The binder covers a mostly helical surface of a DUF7079 domain-containing protein from a plant metagenome. Leucines and phenylalanines make the patch largely hydrophobic, while the adjoining loops add tryptophans and acidic side chains.

Target sequence: MTPGRLKLWQALSTLFLDTEVGDDDFAYIARVIQETGYSVTDAQSILWGEVYPALVPNLLCVAGEWAGWSDEWLLAHLRVRGRKARRPWGFLAREMEKQWREVLGRLPPGYT

Starting antibody Fv: VH: EVQLVESGGGLVQPGGSLRLSCAASEFPISRYRMSWVRQAPGKGLEWVSVIDYSGDTHYADSVKGRFTISRDNSKNTLYLQMNSLRAEDTGVYYCARVYYGLFLYWGQGTLVTVSS VL: DIQMTQSPSSLSASVGDRVTITCQASQDVEDAANWYQQKPGKAPKLLIFDADIRLTGVPSRFSASGSGTDFTFTISSLQPEDIATYYCHQGKSDIETFGQGTRLEIK

Predicted structure:
């Protein structure tokens, strides 16, 4: 577990807040991707394979659904995965994909 | 813990009006999609209306033009103004906090009875 | 509007039985089918969403499956506290709809 992965987990988790996620949030997440050095492919794999599977079943039991998640909570509930889980299909996954595309739009041209 | 408390239900004659309130605690209502869902006695759930955090509203066909959803962010309260009430509007009215089409948190409901 | 049709409308079963409830959408809702439990005198609560994702804290005896138009909700071993009405729901369209409900009793 690297400090960069935890920082990326924290940034990606903001997409799951039960409130309006806006331009400043998308820009922040894009900045964290660049600062941590993850590729688009790797950051996307972490979103769908590590962040999504942990946060989505826990939407009701996490007090931070509008305040965010602590580092301690993320370290306890997310797992580092060496392979991508199959991307979820359904309404929530499609809504999260729209927000993910907003993040990608804030990366520099040609960032991969 | 998140709590939603409905009030304002009661007995009203057909053609009358009633305003329901839903007081929210532990979260700012302005930042969430909020919905009303109703249930006629002995019947199933029927979605009524939603307001999103931008203020955009949607209504079921059965209530469109007669009901208005609104909120007062300073009071952290959701409202449902019900006009031109009909007997088929009788039921328990729940407010709910919505996450991408999921009704995650519900109040305990308030009863509306439309009867002569 | 997308109609959700549940079957059966009521059901009696014994403790320990496997219980199955089905739901059919009038149009393709992909995986956007959800299942709610409502105990007598209480507000509904969400158990399973996006066809098969069980919320943390929901007992593992509850499961669901399906996609498109045909969805199934199962209680693998019925318990006395499972007495409730169960609703399917679609969340794909802007106009959301519930099934008519299945009332479950212990015989």

Numbering runs sequentially along each chain, without an antibody numbering scheme. All structures and effects on binding here are computed, not measured. Each mutant is built on and compared with the template, the best design so far.

## Heavy-chain Y53S and L104E

Q: Heavy-chain Tyr53 rests against target Glu20, and heavy-chain Leu104 against target Leu60. Should I prioritize a mutant with Y53S and L104E?

A: No; predicted binding falls sharply. No reliable pose emerges, so the new contacts are unknown. Putting a charge against a leucine is a plausible cost, as is losing the aromatic ring.

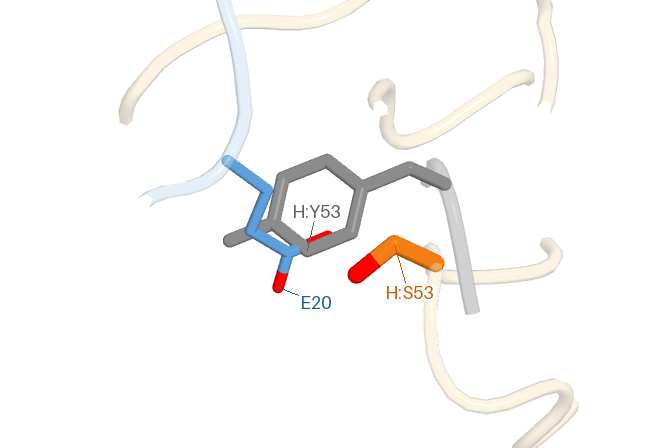
Heavy-chain Y53S beside target Glu20, with the old side chain gray, the new one orange and the target blue. Throughout, dashed lines are the polar contacts of just the one model drawn; a bond that most other predictions lack is treated as absent in the text.

## Heavy-chain Y100P, light-chain D31P

Q: Heavy-chain Tyr100 contacts target Leu92, Glu95 and Met96 and hydrogen-bonds to Gln99. Light-chain Asp31 touches target Trp89 and Gly90. Is binding diminished when both become proline?

A: Yes, greatly, in the prediction, and the pose is uncertain. Proline restricts the backbone and lacks an amide hydrogen, so either loop may be distorted.

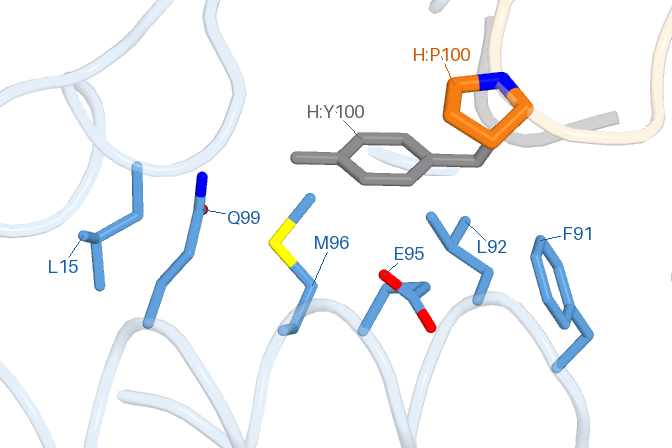
Heavy-chain Y100P overlaid on the template's pose, near target Leu92, Glu95, Met96 and Gln99.

## Heavy-chain Y32L, light-chain I53P

Q: Heavy-chain Tyr32 lies against target Asp18, Thr19 and Trp66, and light-chain Ile53 against target Val56. With Y32L and I53P, is binding tighter or looser?

A: Looser, as modelled, with no dependable pose. Leucine may be a poor substitute for a flat ring, or proline may bend light-chain CDR2.

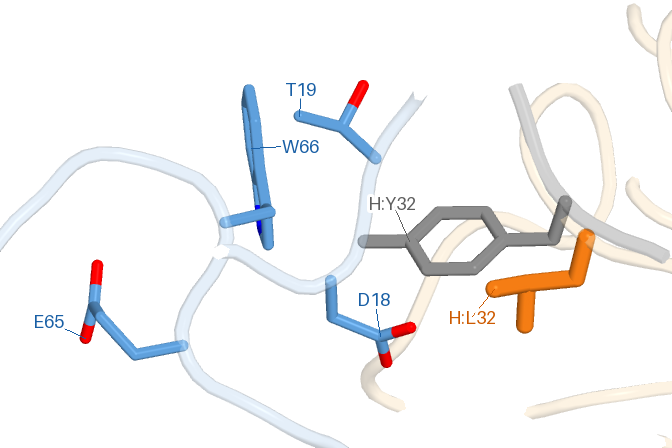
Heavy-chain Y32L with target Asp18, Thr19 and Trp66.

## Light-chain A32K and G91D

Q: Light-chain Ala32 sits against target Phe91, which light-chain Gly91 only grazes. Do A32K and G91D make a stronger binder or a weaker one?

A: A much weaker one is predicted, and it cannot be placed reliably. Larger, charged side chains probably fit badly around the target's nonpolar ring.

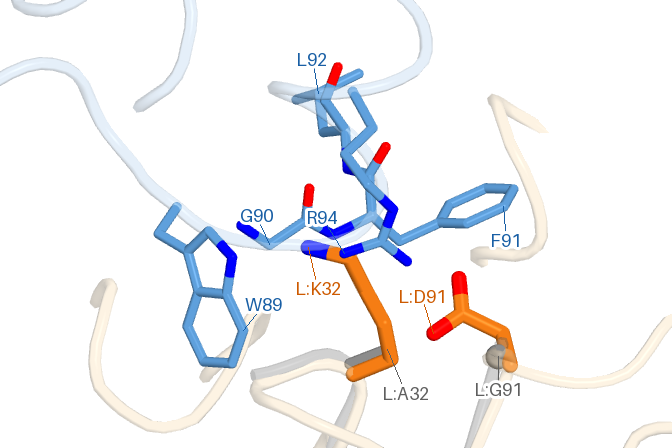
Light-chain A32K and G91D overlaid on the template's pose, around target Phe91.

## Heavy-chain Y99S, light-chain D31S

Q: Heavy-chain Tyr99 hydrogen-bonds to the target's Phe16 backbone and contacts its Asp18, Leu59 and Leu92. Light-chain Asp31 meets target Trp89 and Gly90. Does Y99S with D31S deserve priority?

A: No; computed binding drops steeply, leaving no trustworthy pose. Serine cannot span the surface that tyrosine covers, which makes Y99S the likelier cause.

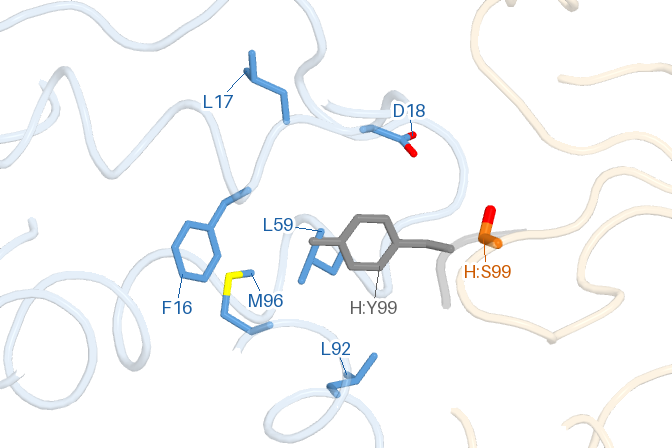
Heavy-chain Y99S among target Phe16, Asp18, Leu59 and Leu92.

## Heavy-chain G101E and L104V

Q: Heavy-chain Gly101 has no steady target contact, while heavy-chain Leu104 touches target Leu60. Do G101E and L104V diminish binding?

A: Yes, predicted binding is diminished, and the pose is unresolved. Glutamate may bring charge too near the hydrophobic patch, or valine may fall short of target Leu60.

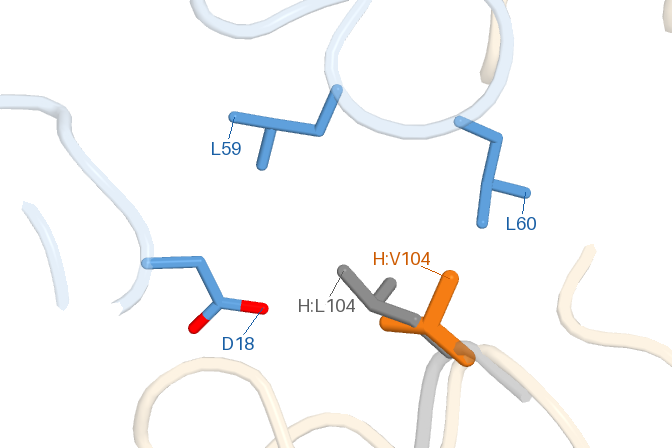
Heavy-chain L104V overlaid on the template's pose, near target Leu59 and Leu60.

## Heavy-chain F27G, light-chain I53L

Q: Heavy-chain Phe27 just brushes target Trp66, and light-chain Ile53 contacts target Val56. Does the mutant with F27G and I53L bind more tightly or more loosely?

A: Far more loosely, by prediction, with no clear pose. These modest contacts do not explain so large a loss; perhaps the phenylalanine supports its own loop.

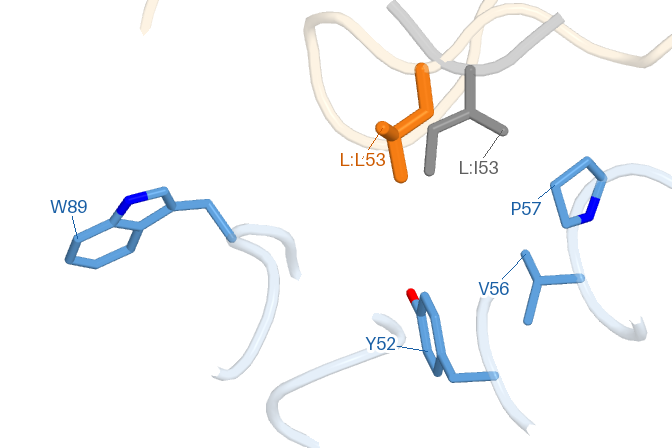
Light-chain I53L with target Tyr52, Val56, Pro57 and Trp89.

## Heavy-chain Y32G and Y99R

Q: Heavy-chain Tyr32 and Tyr99 both touch target Asp18. The first also reaches the target's Thr19 and Trp66, the second its Phe16, Leu59 and Leu92. Is the binder stronger or weaker with Y32G and Y99R?

A: Much weaker in the computation, which finds no convincing pose. Removing both rings probably strips much of the packing around the target's Asp18 loop.

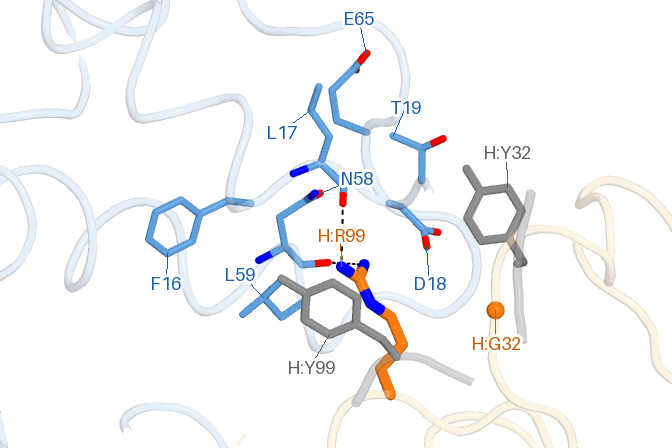
Heavy-chain Y99R and Y32G near target Phe16, Asp18, Thr19 and Leu59.

## Heavy-chain G101F, light-chain D52N

Q: Neither heavy-chain Gly101 nor light-chain Asp52 touches the target consistently. Should I prioritize G101F with D52N?

A: Yes; predicted binding rises, and this mutant replaces the starting design as the template. Heavy-chain Phe101 lies against target Phe91 and Leu92, while light-chain Asn52 still has no steady contact. Heavy-chain Tyr99 also gains packing against target Phe16 and Met96. Covering more hydrophobic surface is the likely benefit, though the two mutations are not tested separately.

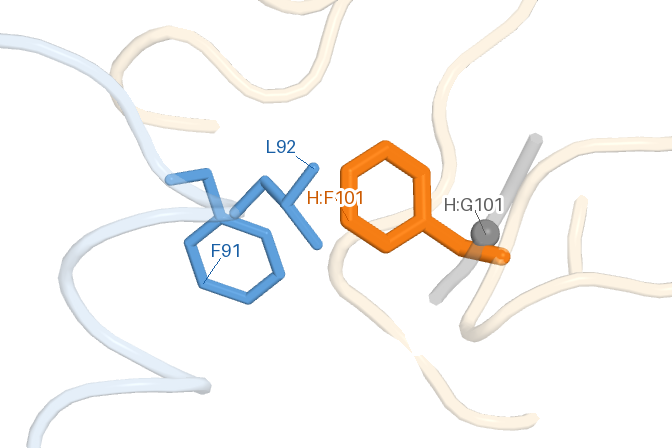
Heavy-chain G101F with target Phe91 and Leu92.

## Heavy-chain R31K, light-chain D31S

Q: Heavy-chain Arg31 touches target Thr19. In this template, light-chain Asp31 hydrogen-bonds to target Trp89 and the Gly90 and Phe91 backbone, and forms a salt bridge with target Arg94. Is binding diminished by R31K and D31S?

A: No; it is predicted to be greatly enhanced, and both mutations join the template. Heavy-chain Lys31 touches target Thr19 and Trp66. Light-chain Ser31 rests on target Trp89 and keeps the Phe91 backbone bond. A neutral hydroxyl may cost less to bury than a carboxylate, outweighing the lost salt bridge, though the lysine may contribute too.

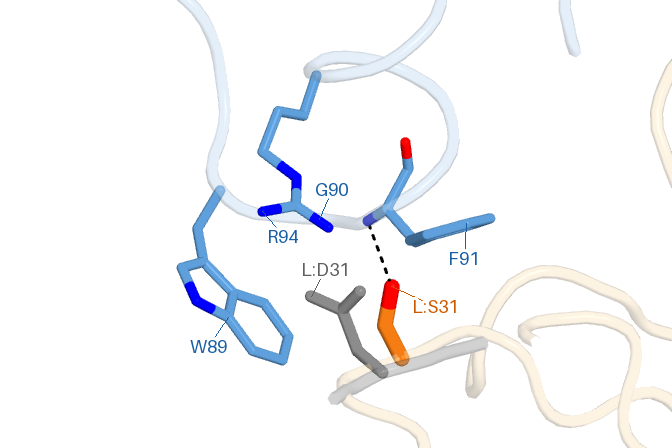
Light-chain D31S with target Trp89, Gly90, Phe91 and Arg94.

## Light-chain D50S and G91N

Q: Light-chain Asp50 contacts target Leu92 and hydrogen-bonds to its backbone, while light-chain Gly91 skims target Phe91. Do D50S and G91N tighten or loosen binding?

A: They loosen modelled binding considerably. Both new side chains make only glancing contact, the backbone bond disappears, and heavy-chain Phe101 loses target Leu92. The aspartate may anchor this stretch, though replacing glycine could also strain its loop.

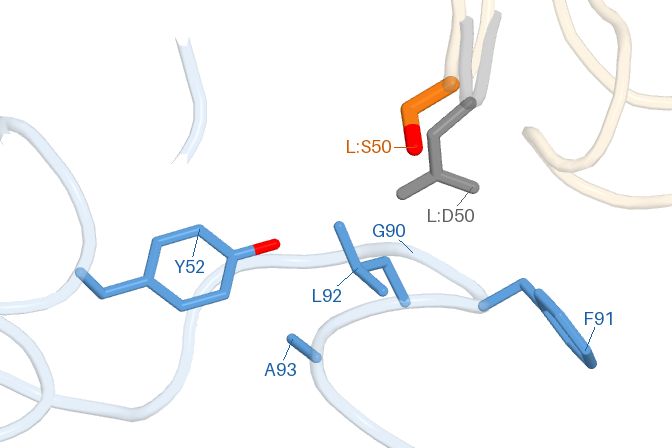
Light-chain D50S near target Gly90, Phe91 and Leu92.

## Heavy-chain P28F, light-chain S31A

Q: Heavy-chain Pro28 has no steady contact in this template, while light-chain Ser31 touches target Trp89 and bonds to the Phe91 backbone. Which describes P28F with S31A: stronger or weaker?

A: Weaker, as predicted. Heavy-chain Phe28 reaches target Glu65, and light-chain Ala31 touches target Trp89 and Gly90 but loses the hydrogen bond. The missing hydroxyl or the loss of proline's rigidity could be responsible.

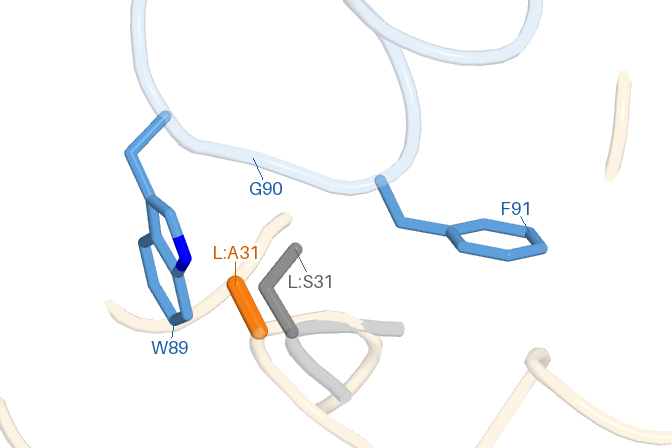
Light-chain S31A with target Trp89, Gly90 and Phe91.

## Light-chain S31D and E96Q

Q: Light-chain Ser31 engages target Trp89 and Phe91, while light-chain Glu96 has no regular partner on the target. Is S31D with E96Q worth prioritizing?

A: No; expected binding falls a long way. Light-chain Asp31 regains its salt bridge to target Arg94 and bonds to the Gly90 and Phe91 backbone, while light-chain Gln96 makes no steady contact. The richer contacts do not explain the loss. It fits a penalty for burying aspartate here, although E96Q may share the blame.

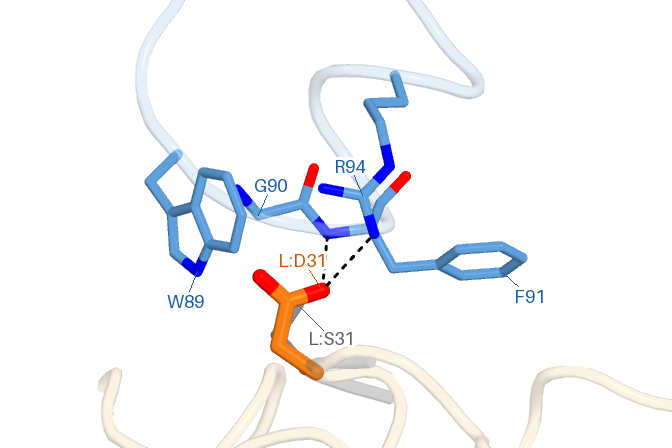
Light-chain S31D with target Trp89, Gly90, Phe91 and Arg94.

## Heavy-chain Y53F and Y100R

Q: Heavy-chain Tyr53 bonds to the target's Asp18 backbone and touches its Thr19 and Glu20. Heavy-chain Tyr100 meets target Leu92, Glu95, Met96 and Gln99. Do Y53F and Y100R diminish binding?

A: No; computed binding is enhanced, and this becomes the template. Heavy-chain Phe53 keeps the packing without the hydrogen bond. Heavy-chain Arg100 retains target Met96 and Gln99 and adds a bond to the target's Leu15 backbone. Arginine's long reach and hydrogen-bond donors plausibly help, but either mutation could contribute.

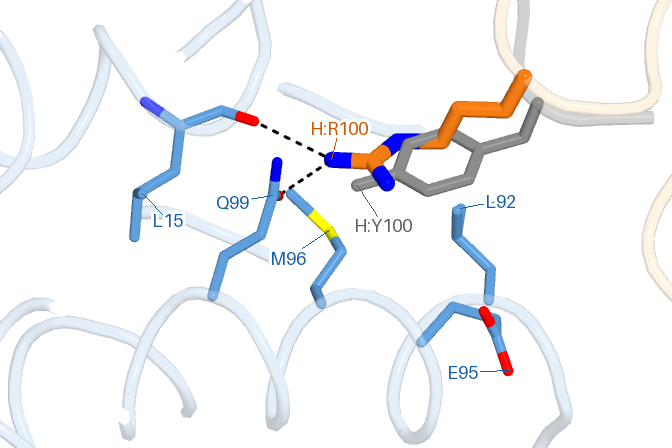
Heavy-chain Y100R with target Leu15, Leu92, Glu95, Met96 and Gln99.

## Light-chain K92Y and D94K

Q: Light-chain Lys92 leans on target Phe91, and light-chain Asp94 has no lasting contact. Is binding tighter or looser with K92Y and D94K?

A: Neither; it is predicted to be about the same, so the template stays. The tyrosine still touches target Phe91, and the new lysine finds no steady partner, suggesting tolerant positions.

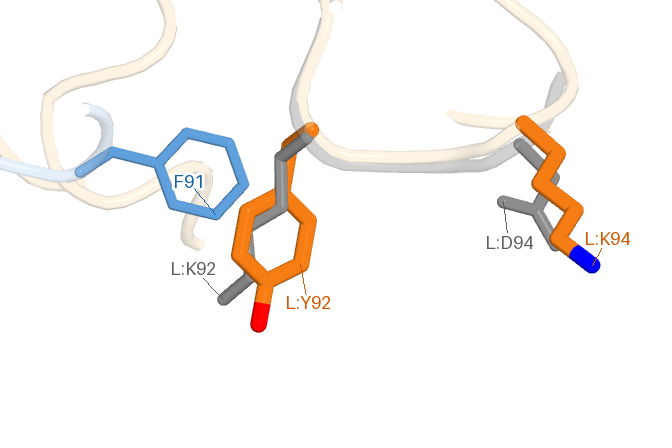
Light-chain K92Y and D94K with target Phe91.

## Heavy-chain Y32H and F53W

Q: Heavy-chain Tyr32 contacts target Asp18, Thr19 and Trp66, and heavy-chain Phe53 contacts target Thr19 and Glu20. Do Y32H and F53W give a stronger or weaker binder?

A: Neither; modelled binding is roughly equivalent, and the template is kept. Both rings preserve the packing, the histidine hydrogen-bonds to target Asp18, and heavy-chain Arg97 gains a salt bridge to target Glu65. Having a ring may matter more here than which ring it is.

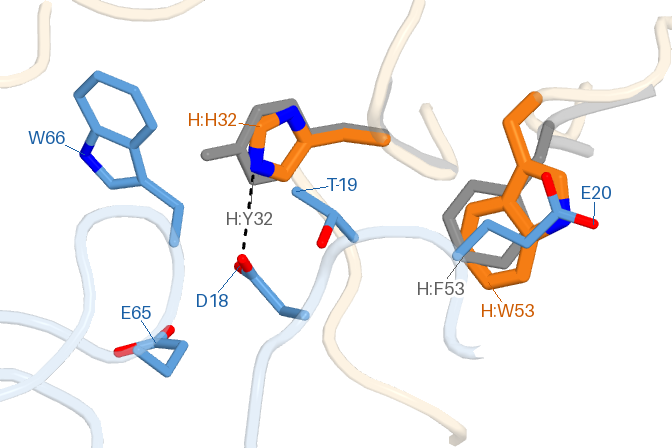
Heavy-chain Y32H and F53W with target Asp18, Thr19, Glu20 and Trp66.

## Heavy-chain K31H and Y105R

Q: Heavy-chain Lys31 touches target Trp66, while heavy-chain Tyr105 lies against target Leu60 and bonds to its backbone. Should I prioritize K31H with Y105R?

A: There is no particular reason to; predicted binding is about unchanged, and the template stands. The histidine touches target Thr19 instead, and the arginine reproduces both interactions with target Leu60, which probably explains the tolerance.

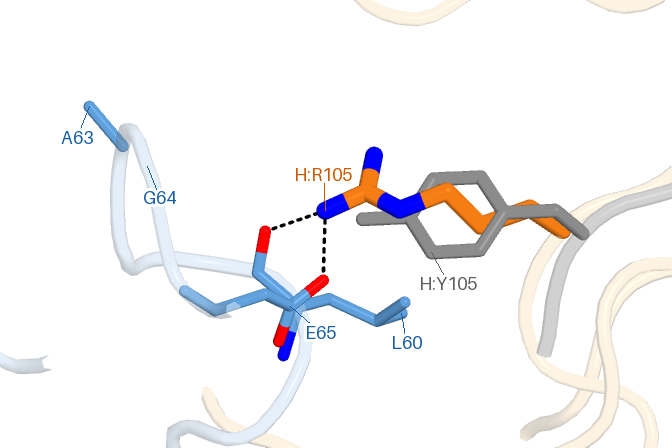
Heavy-chain Y105R near target Leu60, Ala63, Gly64 and Glu65.

## What this target wants

The best design carries heavy-chain R31K, Y53F, Y100R and G101F with light-chain D31S and D52N. It is predicted to bind far better than the starting design, with a confidently modelled interface.

Final sequence: VH: EVQLVESGGGLVQPGGSLRLSCAASEFPISKYRMSWVRQAPGKGLEWVSVIDFSGDTHYADSVKGRFTISRDNSKNTLYLQMNSLRAEDTGVYYCARVYRFLFLYWGQGTLVTVSS VL: DIQMTQSPSSLSASVGDRVTITCQASQDVESAANWYQQKPGKAPKLLIFDANIRLTGVPSRFSASGSGTDFTFTISSLQPEDIATYYCHQGKSDIETFGQGTRLEIK

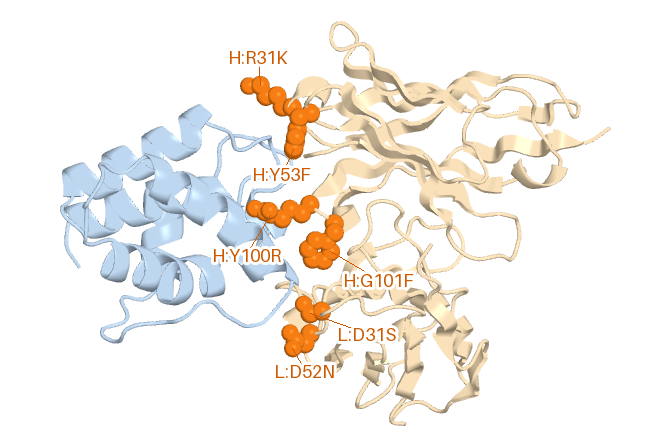
The whole final complex, with the target pale blue, the binder pale orange and side chains that differ from the start as orange spheres.

Because the mutations come in pairs, lessons about single positions are inferences. The predictions favor an interface built around heavy-chain CDR3: Tyr99 against target Phe16 and Leu59, Phe101 on target Phe91 and Leu92, and Leu104 on target Leu60. Polar contacts complete it, with heavy-chain Arg97 pairing with target Asp18 and heavy-chain Arg100 bonding to target Leu15 and Gln99. Aromatic rings suit heavy-chain positions 32 and 53, while heavy-chain 105 accepts tyrosine or arginine.

Along the target's stretch from Trp89 to Leu92, the predictions favor a small, neutral hydrogen-bonding residue at light-chain 31, aspartate at light-chain 50, and small residues at light-chain 32 and 91. They disfavor new prolines in contacting loops, aromatic residues cut down to serine or glycine, and new acidic side chains against the hydrophobic patch, even where a salt bridge is on offer.